Researcher: The target is a cupin 2 conserved barrel domain protein from Eubacteriales, possibly just one domain of it. Its sequence is MSIDKWTKVNNELIGENADMFIISSENITVSKFEFRETIDLSTHSHKNEQTTIVVEGEMTIKFGTIEKKMSAGDACIIPANVPHCAKISKVPFKSYDIFHPIREDFTNKIGK

The binder is a nanobody, numbered sequentially along the chain rather than by an antibody scheme. It starts as EVQLVESGGGLVQAGGSLRLSCVASGIGSSLDYMAWYRQPPGNERDWVATIYDDDPYYADSVKGRFTVSRDNAKNTLYLQMNSLEPEDTATYYCWDARNHIWGQGTLVTVSS

Here is the predicted structure of the unmutated complex.
Amino acid sequence: MSIDKWTKVNNELIGENADMFIISSENITVSKFEFRETIDLSTHSHKNEQTTIVVEGEMTIKFGTIEKKMSAGDACIIPANVPHCAKISKVPFKSYDIFHPIREDFTNKIGK
Amino acid sequence: EVQLVESGGGLVQAGGSLRLSCVASGIGSSLDYMAWYRQPPGNERDWVATIYDDDPYYADSVKGRFTVSRDNAKNTLYLQMNSLEPEDTATYYCWDARNHIWGQGTLVTVSS
């Protein structure tokens, strides 16, 4: 089994002081995020269920009445279609987002 | 093994109301992550509403007209549909995200 490679993609939601990388397969997309500055990430939604895993730094994620402050080792499920926002409050911040089904909007950015 | 059975669909005139039920069997857990989807004739399945933990979420097209709720004592998820429009015509499906199962659907037809 070979090692799969991360592909850097642009995402307007994260601004210029962060990097986003993806690996995508038939059923899931994984995004890796690296933030160098604190930022408020605006509310958005997508059909994909999202699991966010924090590796380094801190964020607060909000949806509905749920507000969760997350640091290294913490994970949160964001249900499909649910509007959510986040605040990156401690940097450097690193996380993974896992999506099902695949984020076609992200994969369509490959090579662009 | 978990099974979901929807009921309560039927023919209704525009402006009318229906209450759909989804009875879950074969589980001993709460209905903490459940959703309603609908499939209009000849179209793909669209998200309608989600209940996650105790918070309901709605697609913009149904906000203010539909209410999702649950009764854990009866292992039942409900969808109250008011002010129905012909565009609400679809087969409505219950989805259990924890167990990754769909019900078989119940048909709602809204006539003008």

Where does it sit?

Modeller: On a patch of strands and loops. The structures and binding effects discussed here are all computed, not measured. In CDR1, the binder's Tyr33 packs against the target's Glu49 and Pro79, and hydrogen bonds to Glu49 and the Ala80 backbone. Framework Trp47 rests on the target's Asn81. In CDR2, Tyr52 lies against the target's Phe63, Ile66 and Pro79, and Tyr57 against Phe63, Gly64 and Val82. The binder's Asp55 hydrogen bonds to the side chain and backbone of the target's Thr65.

Researcher: With that as the reference, and all substitutions made in the binder, what about Tyr52 to Met with Tyr57 to Thr?

Modeller: The variant is predicted to bind worse. Both rings covered a largely nonpolar surface around the target's Phe63, and without them no reliable pose emerges. Flexible methionine and small threonine may cover it poorly, though their effects can't be separated.

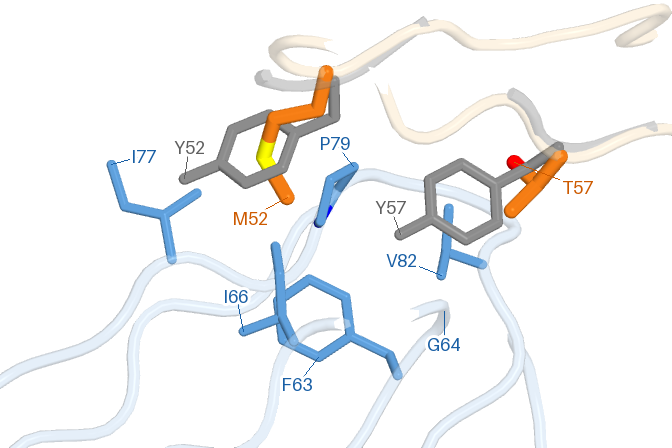
Tyr52 to Met and Tyr57 to Thr, overlaid on the reference pose near the target's Phe63, Ile66 and Val82, with old side chains gray, new ones orange and target residues blue. Dashes in these pictures mark polar contacts in a single prediction; the text follows the consensus of the predictions, so the two can differ.

Researcher: And Tyr52 to Ile with Asp55 to Gln?

Modeller: That pair is predicted to impair binding, and the nanobody's placement becomes uncertain. Isoleucine is nonpolar but lacks a flat ring, while glutamine reaches farther than the aspartate that bonded to Thr65. Either could be responsible.

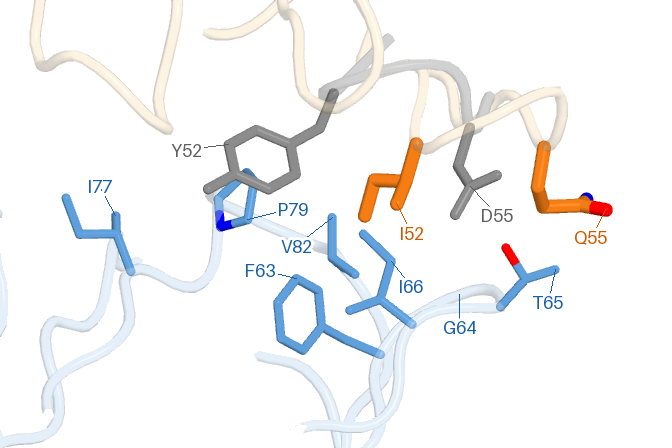
Tyr52 to Ile and Asp55 to Gln beside the target's Phe63, Thr65 and Ile66.

Researcher: What about Tyr52 to Asp with Asp55 to Glu?

Modeller: Predicted binding is worse, with no dependable pose. A charge at position 52 would face the target's nonpolar Phe63, Ile66 and Pro79, which is usually costly. Glutamate keeps the charge at 55 but adds a carbon, perhaps misplacing it for Thr65.

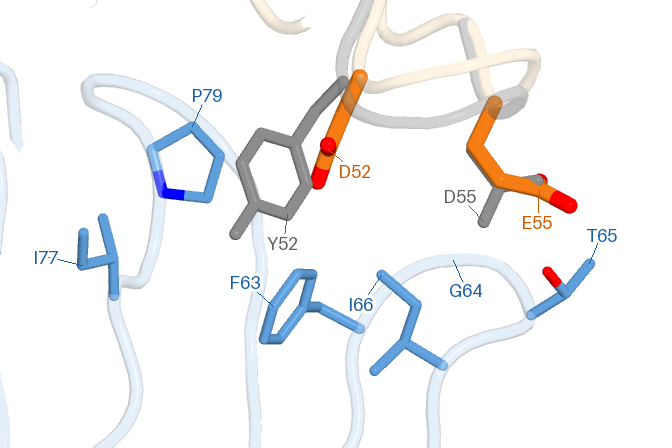
Tyr52 to Asp and Asp55 to Glu, overlaid on the reference pose near the target's Phe63, Thr65 and Pro79.

Researcher: How does Asp55 to Trp do alone?

Modeller: It is predicted to impair binding, and the complex has no well-defined arrangement. A bulky indole probably can't reproduce the short aspartate's hydrogen bonds to the target's Thr65.

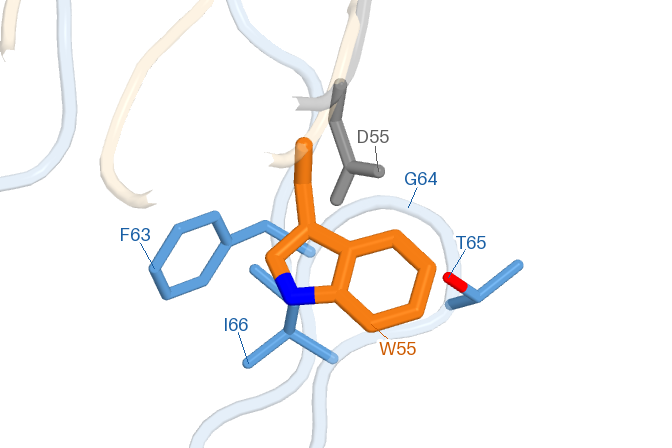
Asp55 to Trp beside the target's Gly64, Thr65 and Ile66.

Researcher: Suppose Tyr33 goes to Trp and Tyr57 to His?

Modeller: This variant is predicted to bind worse and can't be placed with confidence. Tryptophan lacks the hydroxyl Tyr33 offered near Glu49 and Ala80, and histidine is a smaller, more polar cover for Phe63 and Val82. The result doesn't say which matters.

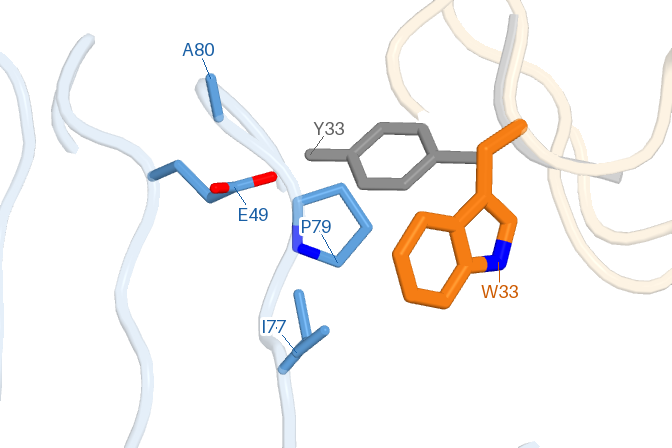
Tyr33 to Trp, overlaid on the reference pose near the target's Glu49, Ile77, Pro79 and Ala80.

Researcher: Tyr52 to Ser with Asp55 to Glu?

Modeller: Together they are predicted to impair binding, leaving the pose unresolved. Serine is likely too small to fill the ring's place against Ile66 and Pro79, and the longer acid at 55 may add to the loss.

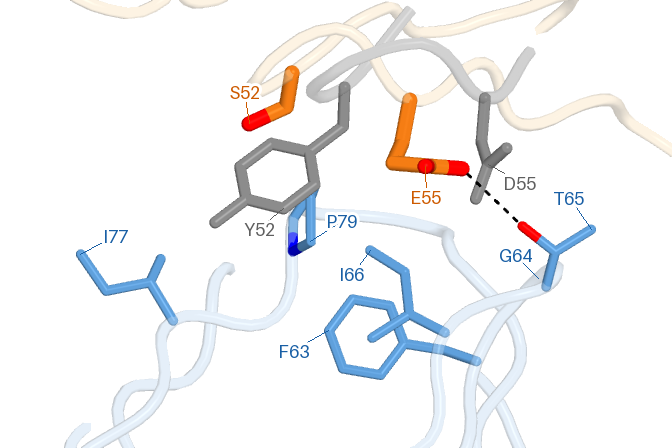
Tyr52 to Ser and Asp55 to Glu near the target's Thr65, Ile66 and Pro79.

Researcher: What does Asp55 to Leu do?

Modeller: The variant is predicted to bind worse, again without a trustworthy pose. Leucine branches much as aspartate does, but its side chain can't hydrogen bond. That suggests the target's Thr65 needs a polar partner.

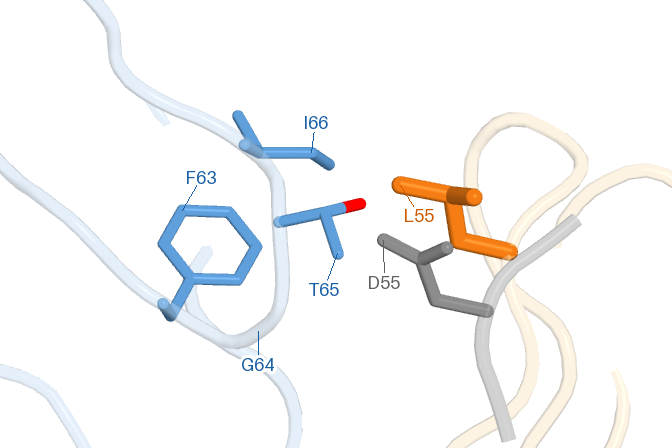
Asp55 to Leu beside the target's Gly64, Thr65 and Ile66.

Researcher: And next door in CDR2, Pro56 to Thr?

Modeller: Predicted binding is about the same. Neither residue keeps in contact with the target, and the loop seems to manage without proline's rigidity. The starting design remains the reference.

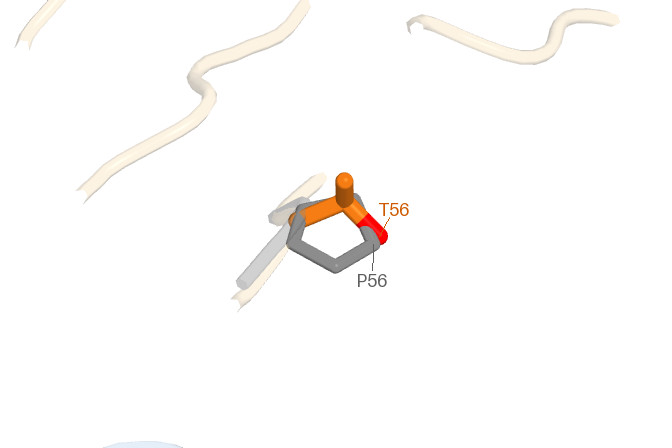
Pro56 to Thr, with no target residue close enough to be drawn.

Researcher: What about Tyr33 to Trp with His100 to Arg in CDR3?

Modeller: This pair is predicted to improve binding, and it becomes the reference. Trp33 gives up the hydrogen bonds to Glu49 and Ala80, but still packs against Glu49 and Pro79 and now reaches the target's Ile77. Broader nonpolar contact may repay the lost bonds. Neither histidine nor arginine at 100 touches the target consistently, and neither substitution can take sole credit. Trp33 is evidently tolerated here, which casts suspicion on His57 in the earlier pair.

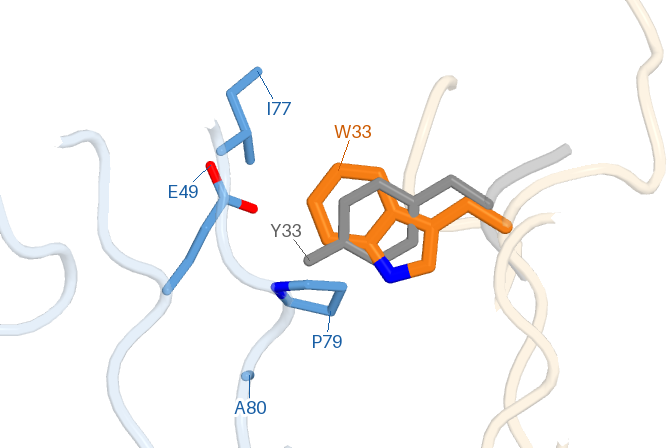
Tyr33 to Trp beside the target's Glu49, Ile77, Pro79 and Ala80.

Researcher: On that reference, what does Tyr57 to Trp do?

Modeller: It is predicted to leave binding essentially unchanged. Tyr57 here touches only the target's Gly64 and Val82, while tryptophan also reaches Phe63 and Pro83. The wider contact brings no clear gain, so the reference keeps its tyrosine.

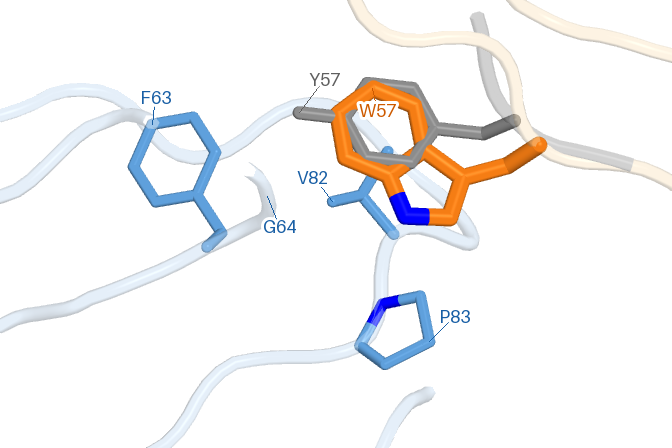
Tyr57 to Trp beside the target's Phe63, Gly64, Val82 and Pro83.

Researcher: And Tyr52 to Trp?

Modeller: That variant is predicted to bind far worse, with no convincing pose. Tyrosine fitted against Phe63, Ile66 and Pro79, and the larger ring system may not suit that space. Being aromatic is apparently not enough.

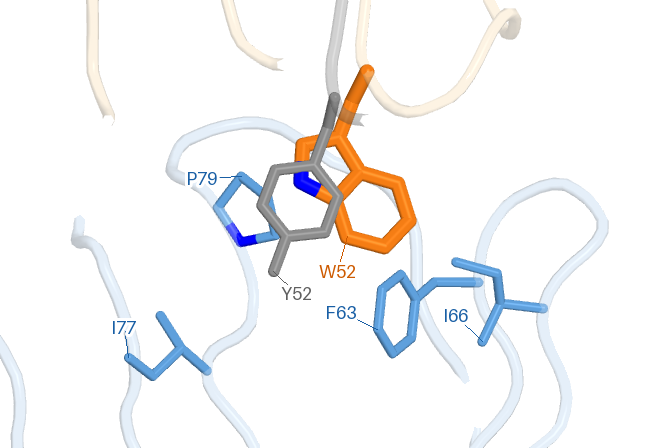
Tyr52 to Trp near the target's Phe63, Ile66, Ile77 and Pro79.

Researcher: How about Tyr57 to Trp with Ala97 to Gly in CDR3?

Modeller: The combination is predicted to bind better, so both substitutions enter the reference. Trp57 again adds Phe63 and Pro83 to its contacts with Gly64 and Val82. Position 97 has no lasting target contact before or after, but the binder's Arg100 now forms a salt bridge with the target's Glu49. Since Trp57 alone made little difference, the glycine appears to tip the balance, perhaps by letting CDR3 bend to bring the arginine in. Whether it would help without Trp57 is unknown.

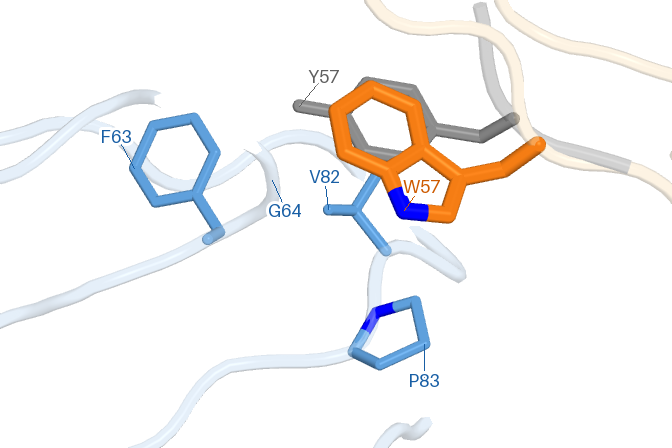
Tyr57 to Trp against the target's Phe63, Gly64, Val82 and Pro83.

Researcher: What happens with Tyr52 to Leu?

Modeller: It is predicted to impair binding severely, and no reliable pose remains. Leucine keeps the nonpolar character but loses the flat ring that met Phe63, Ile66 and Pro79. Taken with the tryptophan result, this points to a need for tyrosine's particular size and shape.

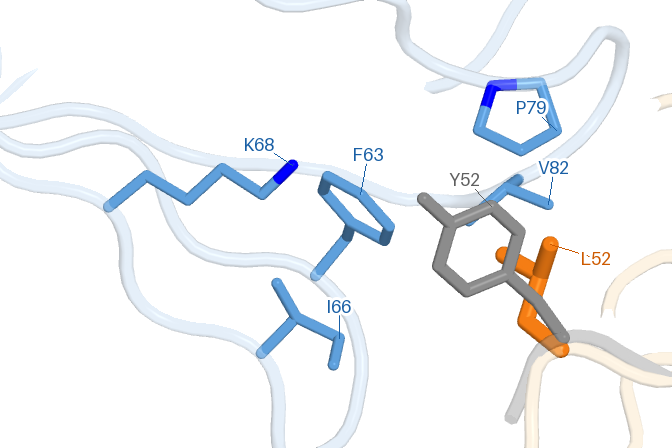
Tyr52 to Leu, overlaid on the reference pose near the target's Phe63, Ile66 and Pro79.

Researcher: And Asp55 to Asn?

Modeller: Asparagine is predicted to improve binding and is carried into the reference. Like aspartate, it packs against the target's Gly64 and Thr65 and hydrogen bonds to the side chain and backbone of Thr65. The contacts therefore don't explain the gain. One possibility is that a neutral amide costs less to pull out of water than a charged group.

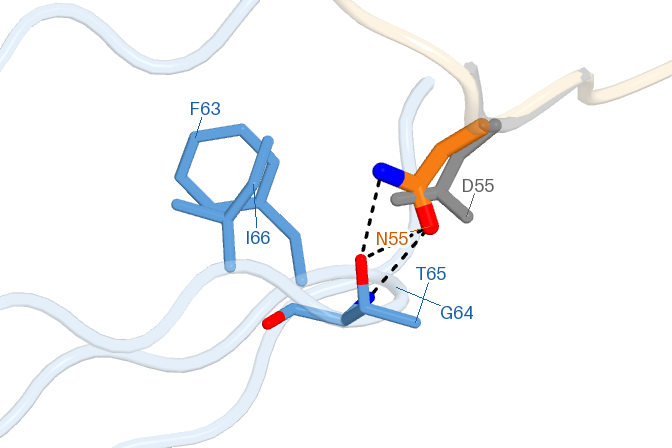
Asp55 to Asn beside the target's Gly64, Thr65 and Ile66.

Researcher: What about Trp33 to Met with Trp57 to Ile?

Modeller: The variant is predicted to bind much worse, and its position on the target is uncertain. Trp33 covered Glu49, Ile77 and Pro79, while Trp57 spanned Phe63 to Pro83 by way of Gly64 and Val82. Smaller aliphatic side chains probably can't replace that surface, though the loss can't be assigned to either one.

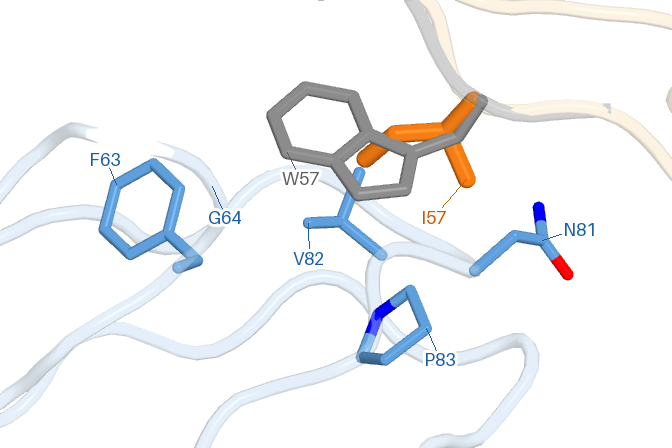
Trp57 to Ile, overlaid on the reference pose near the target's Phe63, Gly64, Val82 and Pro83.

Researcher: And Thr50 to Met with Asn55 to Glu, both in CDR2?

Modeller: They are predicted to impair binding greatly, with no settled pose. Thr50 only grazed the target's Ala80 and Val82, and methionine might crowd them. Glutamate adds length and charge where asparagine fitted Thr65. Every variant with Glu55 fares worse, but each also carries another substitution.

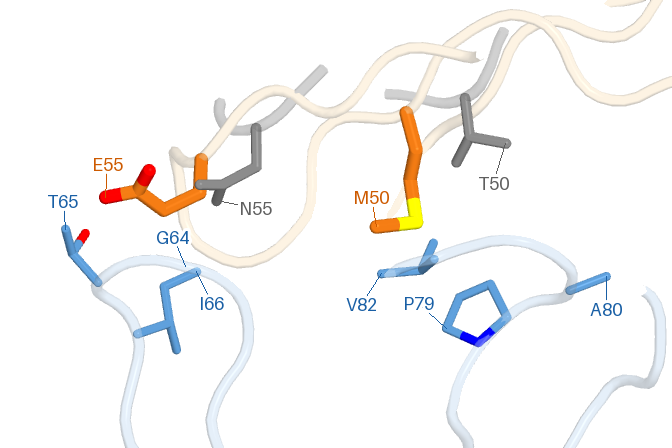
Thr50 to Met and Asn55 to Glu near the target's Thr65, Ala80 and Val82.

Researcher: What does Ser29 to Ala do in CDR1?

Modeller: Binding is predicted to stay much as it is. Neither side chain makes a persistent target contact, so the hydroxyl seems to matter little. The reference keeps serine.

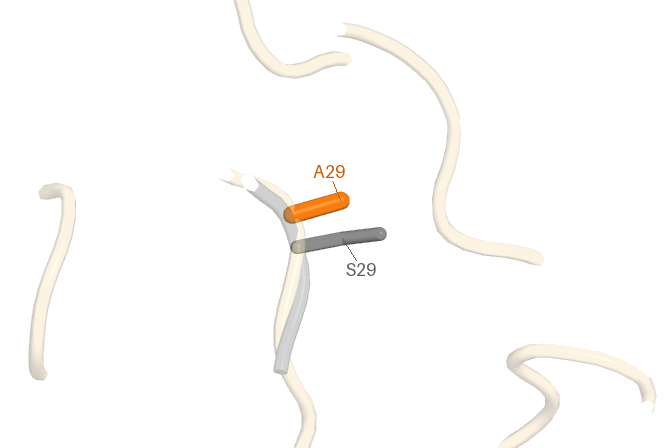
Ser29 to Ala, with no target residue near enough to be shown.

Researcher: Which design comes out best overall?

Modeller: The one carrying Tyr33 to Trp, Asp55 to Asn, Tyr57 to Trp, Ala97 to Gly and His100 to Arg. It is predicted to bind far better than the start, though confidence in its modelled interface is only moderate. Its sequence is EVQLVESGGGLVQAGGSLRLSCVASGIGSSLDWMAWYRQPPGNERDWVATIYDDNPWYADSVKGRFTVSRDNAKNTLYLQMNSLEPEDTATYYCWDGRNRIWGQGTLVTVSS

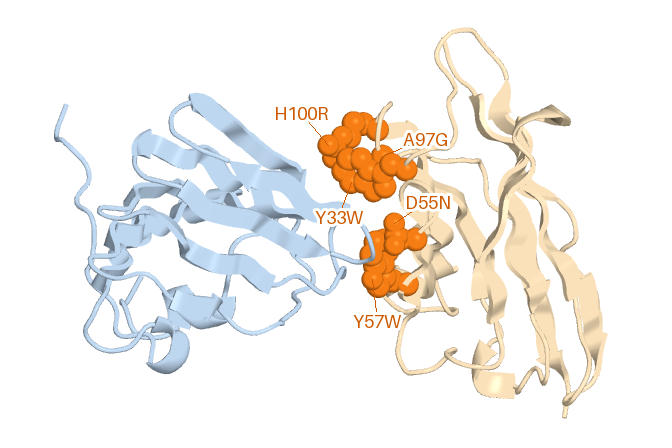
The whole final complex, with the target pale blue, the binder pale orange and side chains that differ from the start as orange spheres.

Researcher: So what does this target want from a binder?

Modeller: The predictions favor aromatic rings over its nonpolar patch, with well-placed polar partners alongside. Binder position 52 looks the most demanding, calling for tyrosine against the target's Phe63, Ile66 and Pro79. The best design puts tryptophan at 33 over Ile77 and Pro79, and at 57 over Phe63 and Val82, although tyrosine does about as well at 57 in the direct comparison. Framework Trp47 lies on Asn81 but is never varied.

At 55, the predictions favor a short hydrogen-bonding side chain for the target's Thr65, with asparagine ahead of aspartate. In CDR3, they favor Gly97 alongside Arg100, which pairs with the target's Glu49. They argue against tryptophan or leucine at either 52 or 55. Less certainly, because those substitutions come in pairs, they also discourage longer polar side chains at 55 and smaller replacements for the rings at 33 and 57.